The target is a zinc ribbon domain-containing protein from Pseudomonadota, possibly a single domain of it: MMERCPVCRARFKQDPVCSRCGADLSSLLAIETEAAALERQAVVLLGVGQWIEARQAADRALALQHSPLALAVREFARRELLDRETGLIERLLQ

The starting binder is a nanobody: QVQLQESGGGLVQAGGSLRLSCAASGSISGDYLAGWYRQAPGKQREFVAISLMELTYYAGSVKGRFTISRDNAKNTVYLQMNSLEPEDTAVYYCNVFRRGGQYWGQGTQVTVSA

Folding the sequences together gives this model.
């Protein structure tokens, strides 16, 4: 999450225009807002066991900004999908 | 074959605190997903909090007031609820995902009076 204006380093107030220097931050704020929404979606999907959809939402969030939570969602979903595939293969080979 | 048992619910005055516990009958070792959900009368079950490894995430309505945590030595997941409001009144359920299995507890009633 952006904490300071990238132009003047004033504390960010969640305004699309920096209150100190007047910089237009609307595009950066929109990206942060979308990434946060995707992160939330990924967590909700993971919580209901929709691994593919959770992974997709996490990937989209990560394309916009770094998120340790989105990385963890993606990894957990990946491991659950692999465990499911491995279990199916083992049963068929027996 | 993990069974979950919630406890710690009850009646509390607005502004009060409760700590819910969710004890697992078997080991919940390794990477697992733990969460708390709640359902008020006549409403759908809603997300409250989730713990994924060392990370946590909260519903906007409880962020800053509720804290999810774990004690893996006791196979227990907790929800610390502070600054309780009447709108928090609900049956609270814990949920665990591990190794392709999903497990739910039976629920514990939390009632917050004005």
């Amino acid at each position: 999450m952006m904490e300071r204006c990238p132009v003047c380093r004033a504390r960010f107030k969640q305004d699309p225009v920096c209150s100190r220097c007047g910089a237009d931050l609307s595009s950066l704020l929109a990206i942060e807002t979308e990434a946060a929404a995707l992160e939330r979606q990924a967590v909700v999907l993971l919580g209901v066991g929709q691994w593919i959809e959770a992974r997709q939402a996490a990937d989209r969030a990560l394309a916009l900004q770094h998120s340790p939570l989105a990385l963890a969602v993606r990894e957990f979903a990946r491991r659950e999908l692999l465990d499911r595939e491995t279990g199916l293969i083992e049963r068929l080979l027996q | 074959q993990v069974q979950l048992q919630e406890s710690g619910g009850g009646l509390v005055q607005a502004g009060g605190s409760l700590r819910l516990s969710c004890a697992a009958s078997g080991s919940i070792s390794g990477d697992y997903l733990a969460g708390w959900y709640r359902q008020a009368p006549g409403k759908q079950r809603e997300f409250v909090a989730i713990s994924l490894m060392e990370l946590t995430y909260y519903a906007g309505s409880v962020k800053g007031r509720f804290t999810i945590s774990r004690d893996n030595a006791k196979n227990t997941v907790y929800l610390q609820m502070n600054s309780l409001e009447p709108e928090d009144t609900a049956v609270y359920y814990c949920n665990v995902f591990r190794r392709g299995g999903q497990y739910w507890g039976q629920g514990t009633q939390v009632t917050v009076s004005a």

The site is mostly helical, with a hydrophobic stretch around target V43, L46, V48, L69, A72, V73 and F76, and charged residues such as R40, E75, R79 and E80 alongside. Numbering is sequential along each chain and follows no antibody scheme. All structures are predicted, and every outcome comes from comparing computed interfaces, with nothing measured. Replacements are always in the binder and are made on the best design so far.

## Position 57

Is Y57H bad news for binding? Yes, predicted binding suffers. Binder Y57, in CDR2, rests against target R40, V43 and L69, and with histidine there no reliable pose emerges. The smaller, more polar ring probably covers this largely nonpolar patch less well.

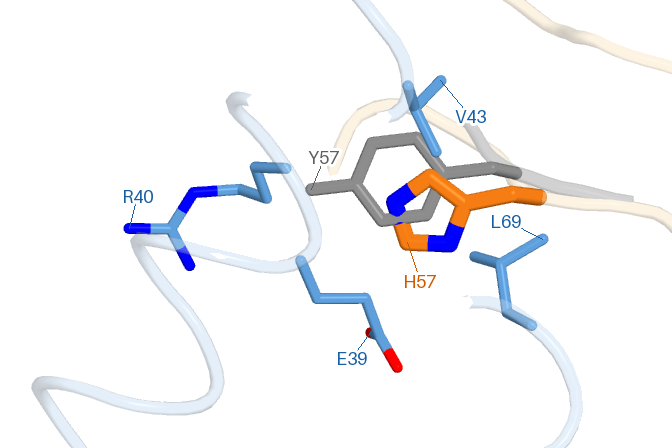
Y57H near target R40, V43 and L69, with the old side chain in gray, the new one in orange and target residues in blue. Only one of the repeated predictions is pictured each time, with dashes for its possible hydrogen bonds; a bond that most other predictions lack is treated as absent in the text.

## Positions 32, 33 and 57

Would Y32F+L33E+Y57K give a stronger or weaker binder? Much weaker, by prediction, and the complex cannot be modelled confidently. In CDR1, Y32 only grazes target F76, while L33 packs against L46 and F76. Charges at 33 and 57 plausibly clash with the hydrophobic surfaces they face, though no replacement can be singled out.

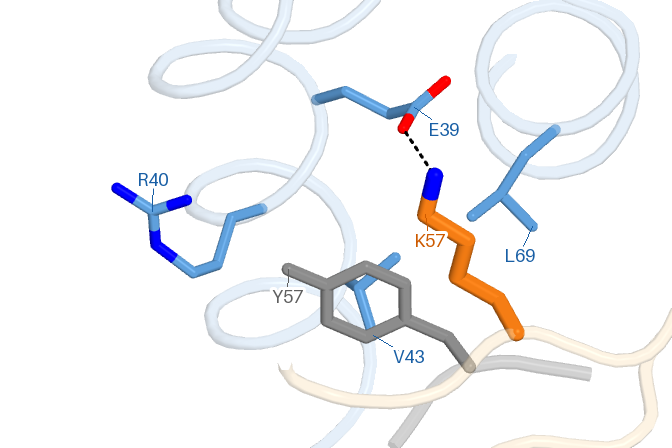
Y57K beside target E39, R40, V43 and L69.

## Position 50

If we make I50K, do we lose affinity? Yes, predicted affinity falls sharply. Binder I50, in CDR2, sits against target V43, and the lysine version has no dependable pose. The position seems to need a close nonpolar fit, which a long, charged side chain would spoil.

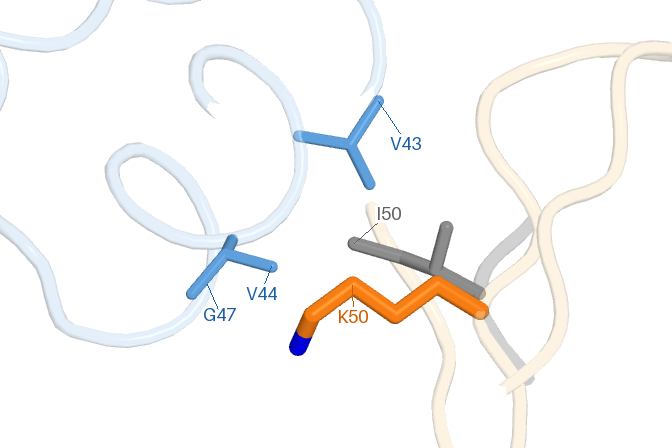
I50K near target V43, V44 and G47.

## Positions 57, 97 and 99

Does Y57I+F97Y+R99K hurt binding? Yes, modelled binding suffers badly, leaving no trustworthy pose. In CDR3, F97 lies against target G47, V48, G49 and W51, and the backbone of R99 hydrogen bonds to E80. Lysine could in principle keep that bond, so the lost ring at 57 or the added hydroxyl at 97 may matter more, but their effects are not separated.

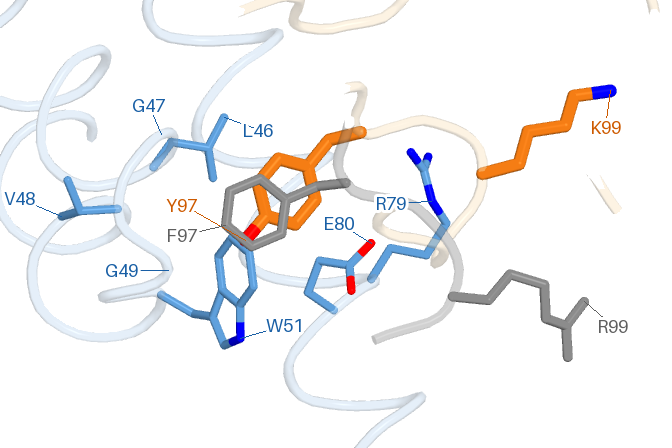
F97Y and R99K with target G47, V48, G49, W51 and E80.

## Positions 52, 95 and 99

With L52W+N95T+R99K, is the result stronger or weaker? It is predicted to be far weaker, with no convincing placement on the target. Binder L52, in CDR2, nestles against target A72, V73 and F76, whereas N95, in CDR3, merely brushes G47. Tryptophan may be too bulky for the space at 52, though the other replacements could contribute.

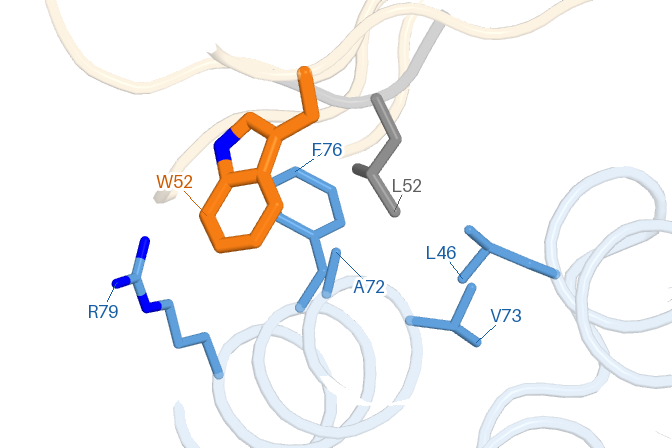
L52W among target L46, A72, V73 and F76.

## Positions 52 and 55

Does L52I+L55E cost us affinity? No, we gain predicted affinity. Binder I52 still meets target A72 and V73 but reaches L46 in place of F76. E55, also in CDR2, keeps leucine's contacts with P68 and L69 and adds A72, while binder M53 now touches E75.

The branched isoleucine may seat the loop better, and glutamate can pack with its carbon stem while its charge stays wet. Both replacements carry forward and share the credit.

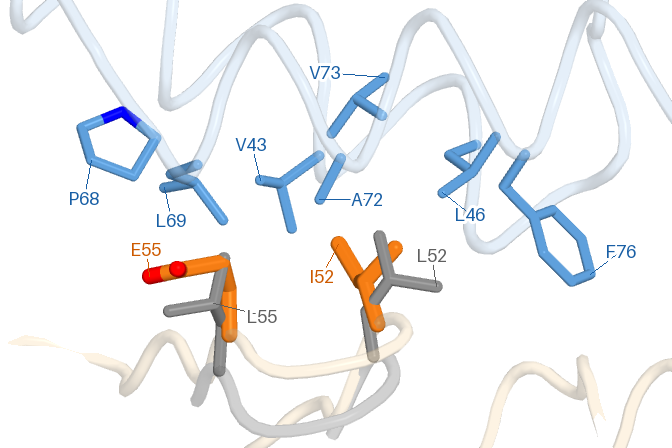
L52I and L55E with target L46, P68, L69, A72, V73 and F76.

## Positions 32 and 50

Is Y32M+I50W bad for binding? Yes, computed binding drops steeply. Binder M32 skims target F76 much as tyrosine did, but W50 lies against G47 instead of V43. Together with the lysine result, this suggests that 50 needs a particular size and shape as well as nonpolar character, although tryptophan is not tried alone.

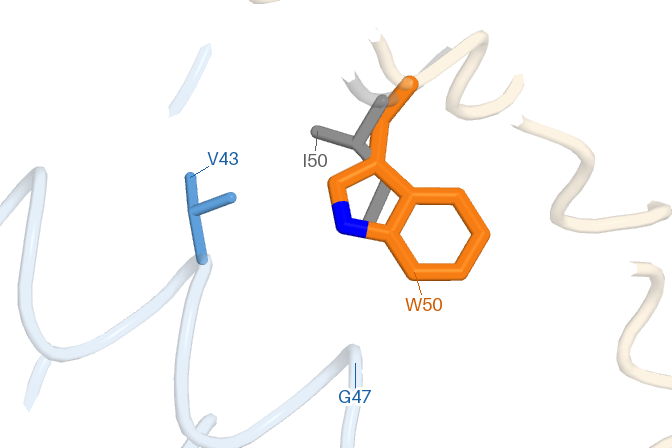
I50W near target V43 and G47.

## Position 31

If D31I is made, would you call the binder stronger or weaker? Weaker, in the prediction. Binder D31, in CDR1, forms a salt bridge with target R79, and isoleucine makes no lasting contact. Binder Y32 now leans on F76 and R79, and M53 on F76, but in this design that apparently does not repay the lost charge pair.

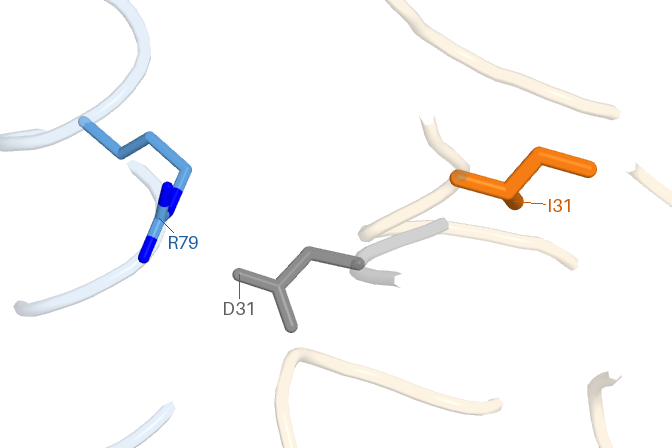
D31I beside target R79.

## Positions 33, 55 and 57

Do we lose affinity with L33F+E55L+Y57D? Yes, a large loss is predicted, and the pose becomes uncertain. Aspartate at 57 could pair with target R40, but it is short and charged where tyrosine covered V43 and L69. Phenylalanine at 33 might crowd L46 and F76, and leucine undoes the replacement at 55 beside P68, L69 and A72. Any of these could contribute.

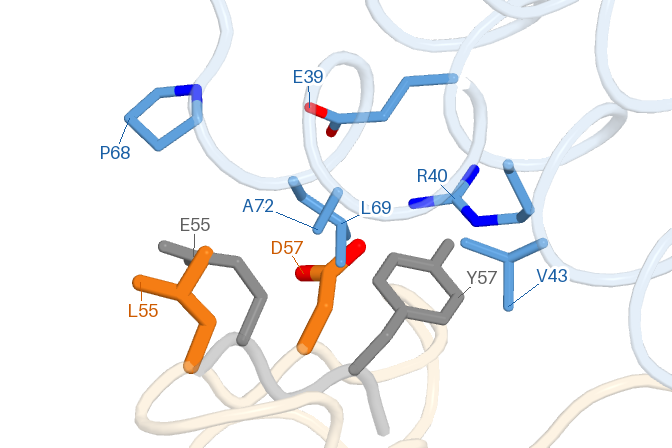
Y57D and E55L with target R40, V43, P68, L69 and A72.

## Positions 32, 53 and 55

Does binding suffer with Y32F+M53V+E55Y? Yes, it is expected to. Binder F32 still only grazes target F76. M53, in CDR2, rested on A72 and E75, but valine makes no stable contact, perhaps because it is too short. Y55 keeps P68 and A72 but lets go of L69, and binder I52 slips off V73. The likely cause is looser packing across CDR2.

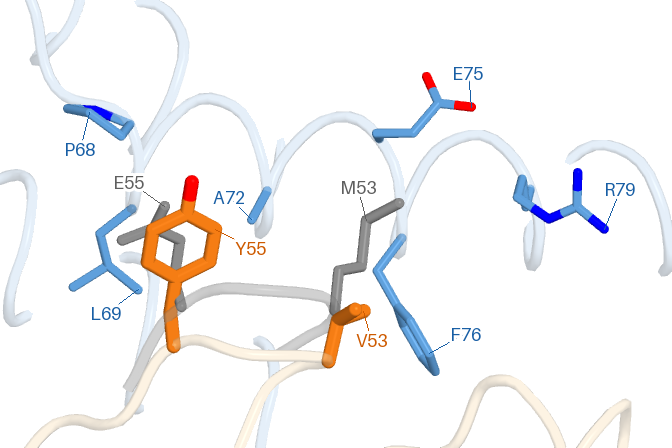
E55Y and M53V with target P68, L69, A72 and E75.

## Positions 33, 53 and 97

Would L33Q+M53Q+F97L strengthen or weaken the binder? It is predicted to weaken it greatly, and no credible pose remains. The glutamines bring polar amides to where L33 met target L46 and F76 and where M53 met A72 and E75. Leucine at 97 removes the ring that lay against V48, G49 and W51. Lost hydrophobic packing is a reasonable guess, without a single culprit.

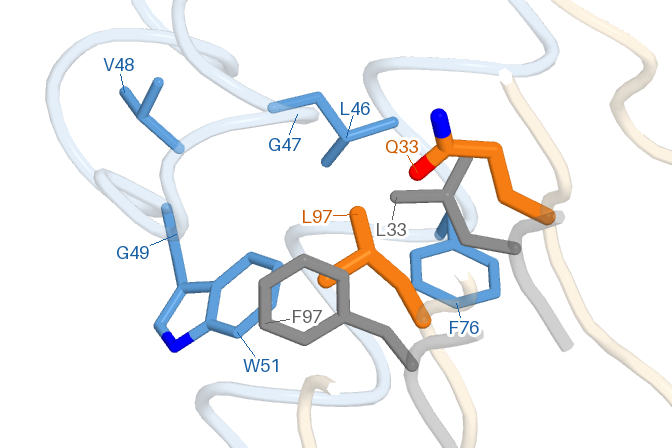
F97L and L33Q with target L46, V48, G49, W51 and F76.

## Positions 53, 101 and 102

If we make M53L+G101R+Q102L, does affinity fall? No, predicted affinity rises. Binder L53 keeps target A72 and E75 and extends to F76 and R79. In CDR3, L102 packs against V48 where glutamine only brushed G47, and position 101 has no persistent contact before or after. Binder L33 also gains G47, N95 hydrogen bonds to the G47 backbone, and F97 reaches F76.

The leucines plausibly bury more nonpolar surface, though neither is tested alone. All three replacements are kept.

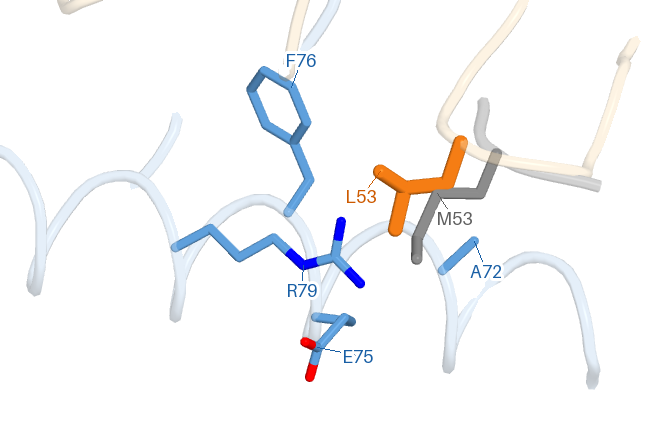
M53L with target A72, E75, F76 and R79.

## Positions 33, 50 and 102

Is L33Y+I50L+L102W bad news? Yes, modelled binding is far poorer, with no reliable pose. Large rings replace the leucines that fit against target L46, G47 and F76 at 33 and against V48 at 102, while the branch point shifts at 50, beside V43. Crowding is a possible explanation, but there are no new contacts to confirm it.

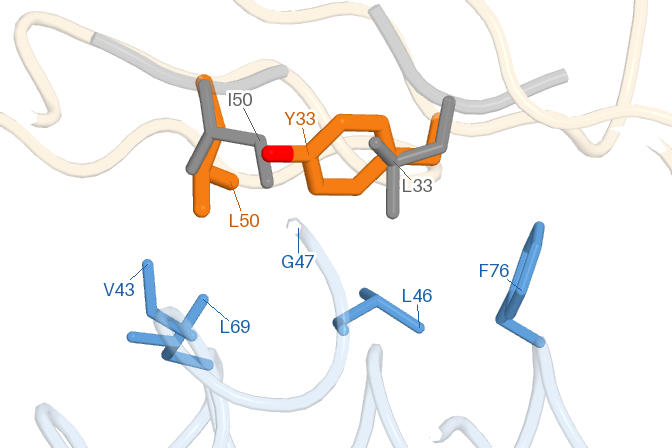
L33Y and I50L with target V43, L46, G47 and F76.

## Position 31 again

If D31I is made on the current design, is the result stronger or weaker? Stronger, by prediction, and it is carried forward. The salt bridge with target R79 again disappears, and I31 has no steady contact. Binder I50 gains L46 and L102 gains G49, while L33 and N95 lose their contacts with G47.

These shifts do not clearly explain the reversal. Perhaps, with binder L53 now against R79, the bridge is dispensable and releasing it lets the binder settle differently. The same replacement can have opposite effects in different backgrounds.

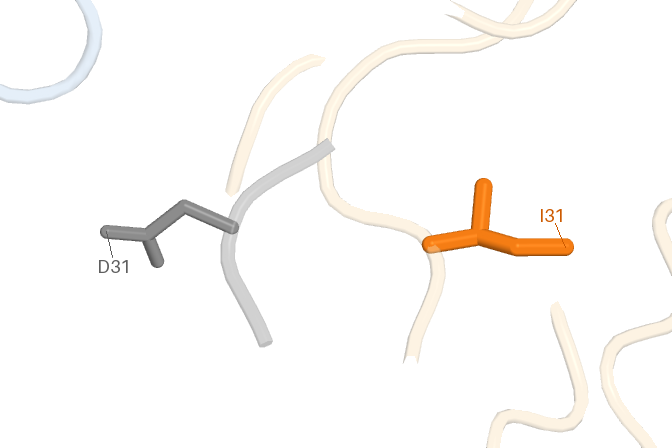
D31I, with the old binder laid onto the new pose and no target residue near enough to draw.

## Position 55

Does E55L lose us affinity? Yes, computed affinity falls. Binder E55 touches target P68, L69 and A72, whereas leucine holds only L69. Binder I52 also loses A72 and V73, and I50 loses L46. Binder L33 gains W51, and framework Y37 gains V48 and a hydrogen bond to the G47 backbone, but these seem not to compensate. Glutamate's own contribution is isolated here, and it may lie in keeping CDR2 seated.

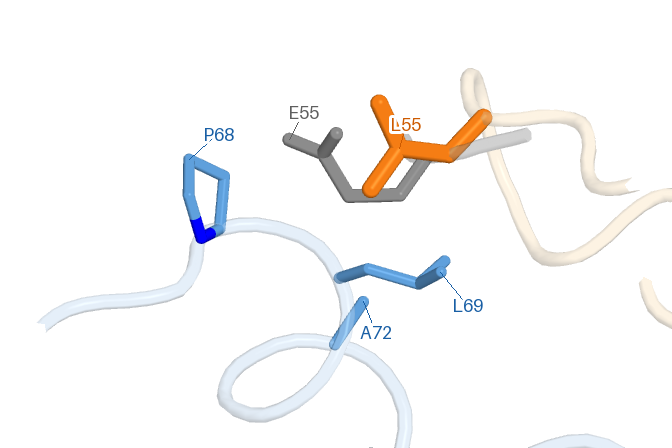
E55L beside target P68, L69 and A72.

## Positions 57, 99 and 102

Is binding harmed by Y57W+R99K+L102R? Yes, heavily, according to the prediction. Binder W57 keeps tyrosine's partners, target R40, V43 and L69. R99 by now forms a salt bridge with D83, but lysine only skims E80 and D83. R102 trades packing on V48 and G49 for a hydrogen bond to the G47 backbone.

Elsewhere, binder F47 loses V43, I50 loses L46 and L53 loses R79, while Y32 gains F76 and I52 gains V43. The lost bridge and packing probably outweigh the gains.

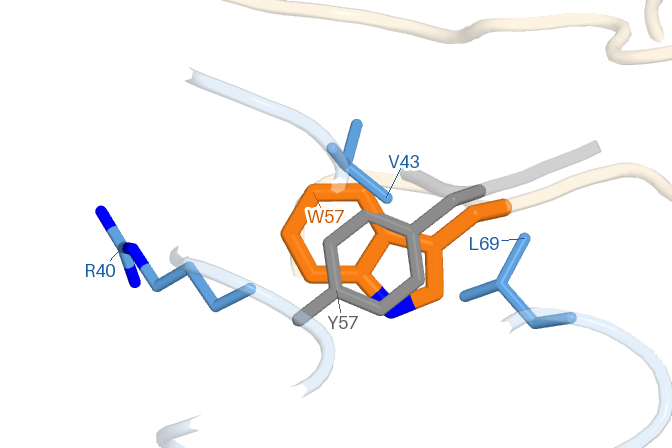
Y57W with target R40, V43 and L69.

## Positions 99 and 102

Would you call R99H+L102M a stronger or weaker binder? Much weaker, as modelled. Histidine, shorter and mostly uncharged, gives up the salt bridge with target D83 and finds no stable partner. M102 lies against L46 and F76 instead of V48 and G49, and binder I50 loses L46. This suggests a shifted CDR3, to which either replacement could contribute.

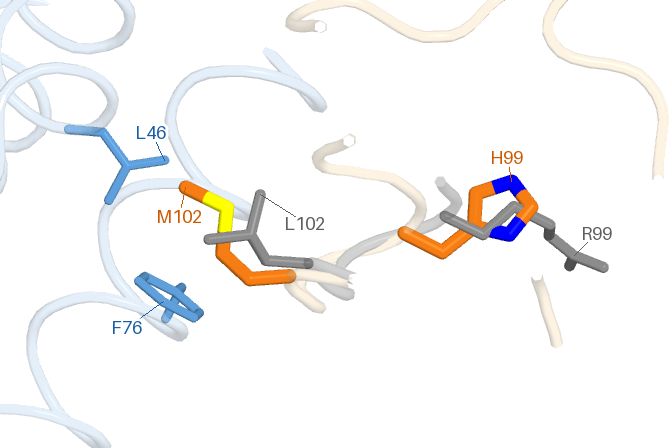
L102M and R99H with target L46 and F76, the old binder laid onto the new pose.

## What this target wants

The best design overall carries D31I+L52I+M53L+L55E+G101R+Q102L: QVQLQESGGGLVQAGGSLRLSCAASGSISGIYLAGWYRQAPGKQREFVAISILEETYYAGSVKGRFTISRDNAKNTVYLQMNSLEPEDTAVYYCNVFRRGRLYWGQGTQVTVSA

It is predicted to bind far better than the start, with moderate confidence in the interface.

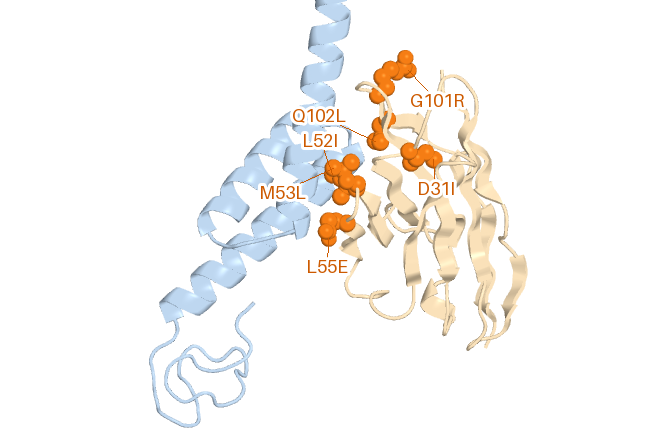
The whole final complex, with the target in pale blue, the binder in pale orange and side chains that differ from the start as orange spheres.

The predictions favor medium-sized aliphatic side chains across the hydrophobic middle of the site. Binder L33 meets target L46 and F76, I50 meets V43 and L46, I52 meets A72, V73 and F76, L53 spans A72, E75, F76 and R79, and L102 covers V48 and G49. Aromatic rings complete the packing, with binder F47 on V43, Y57 on R40, V43 and L69, and F97 on W51, F76 and E80.

Charge is favored in particular places: glutamate at 55 beside target P68, L69 and A72, and arginine at 99 to pair with D83, next to the hydrogen bond from the backbone of binder G100 to E80. Isoleucine at 31 helps only in the later background, and R101 has no demonstrated role.

The clearest things to avoid are lysine at 50, histidine at 57 and a return to leucine at 55. With less certainty, since they come from combined replacements, the predictions also disfavor polar or bulky residues at 33 and 102, tryptophan at 50 or 52, valine or glutamine at 53, and giving up Y57, F97 or R99.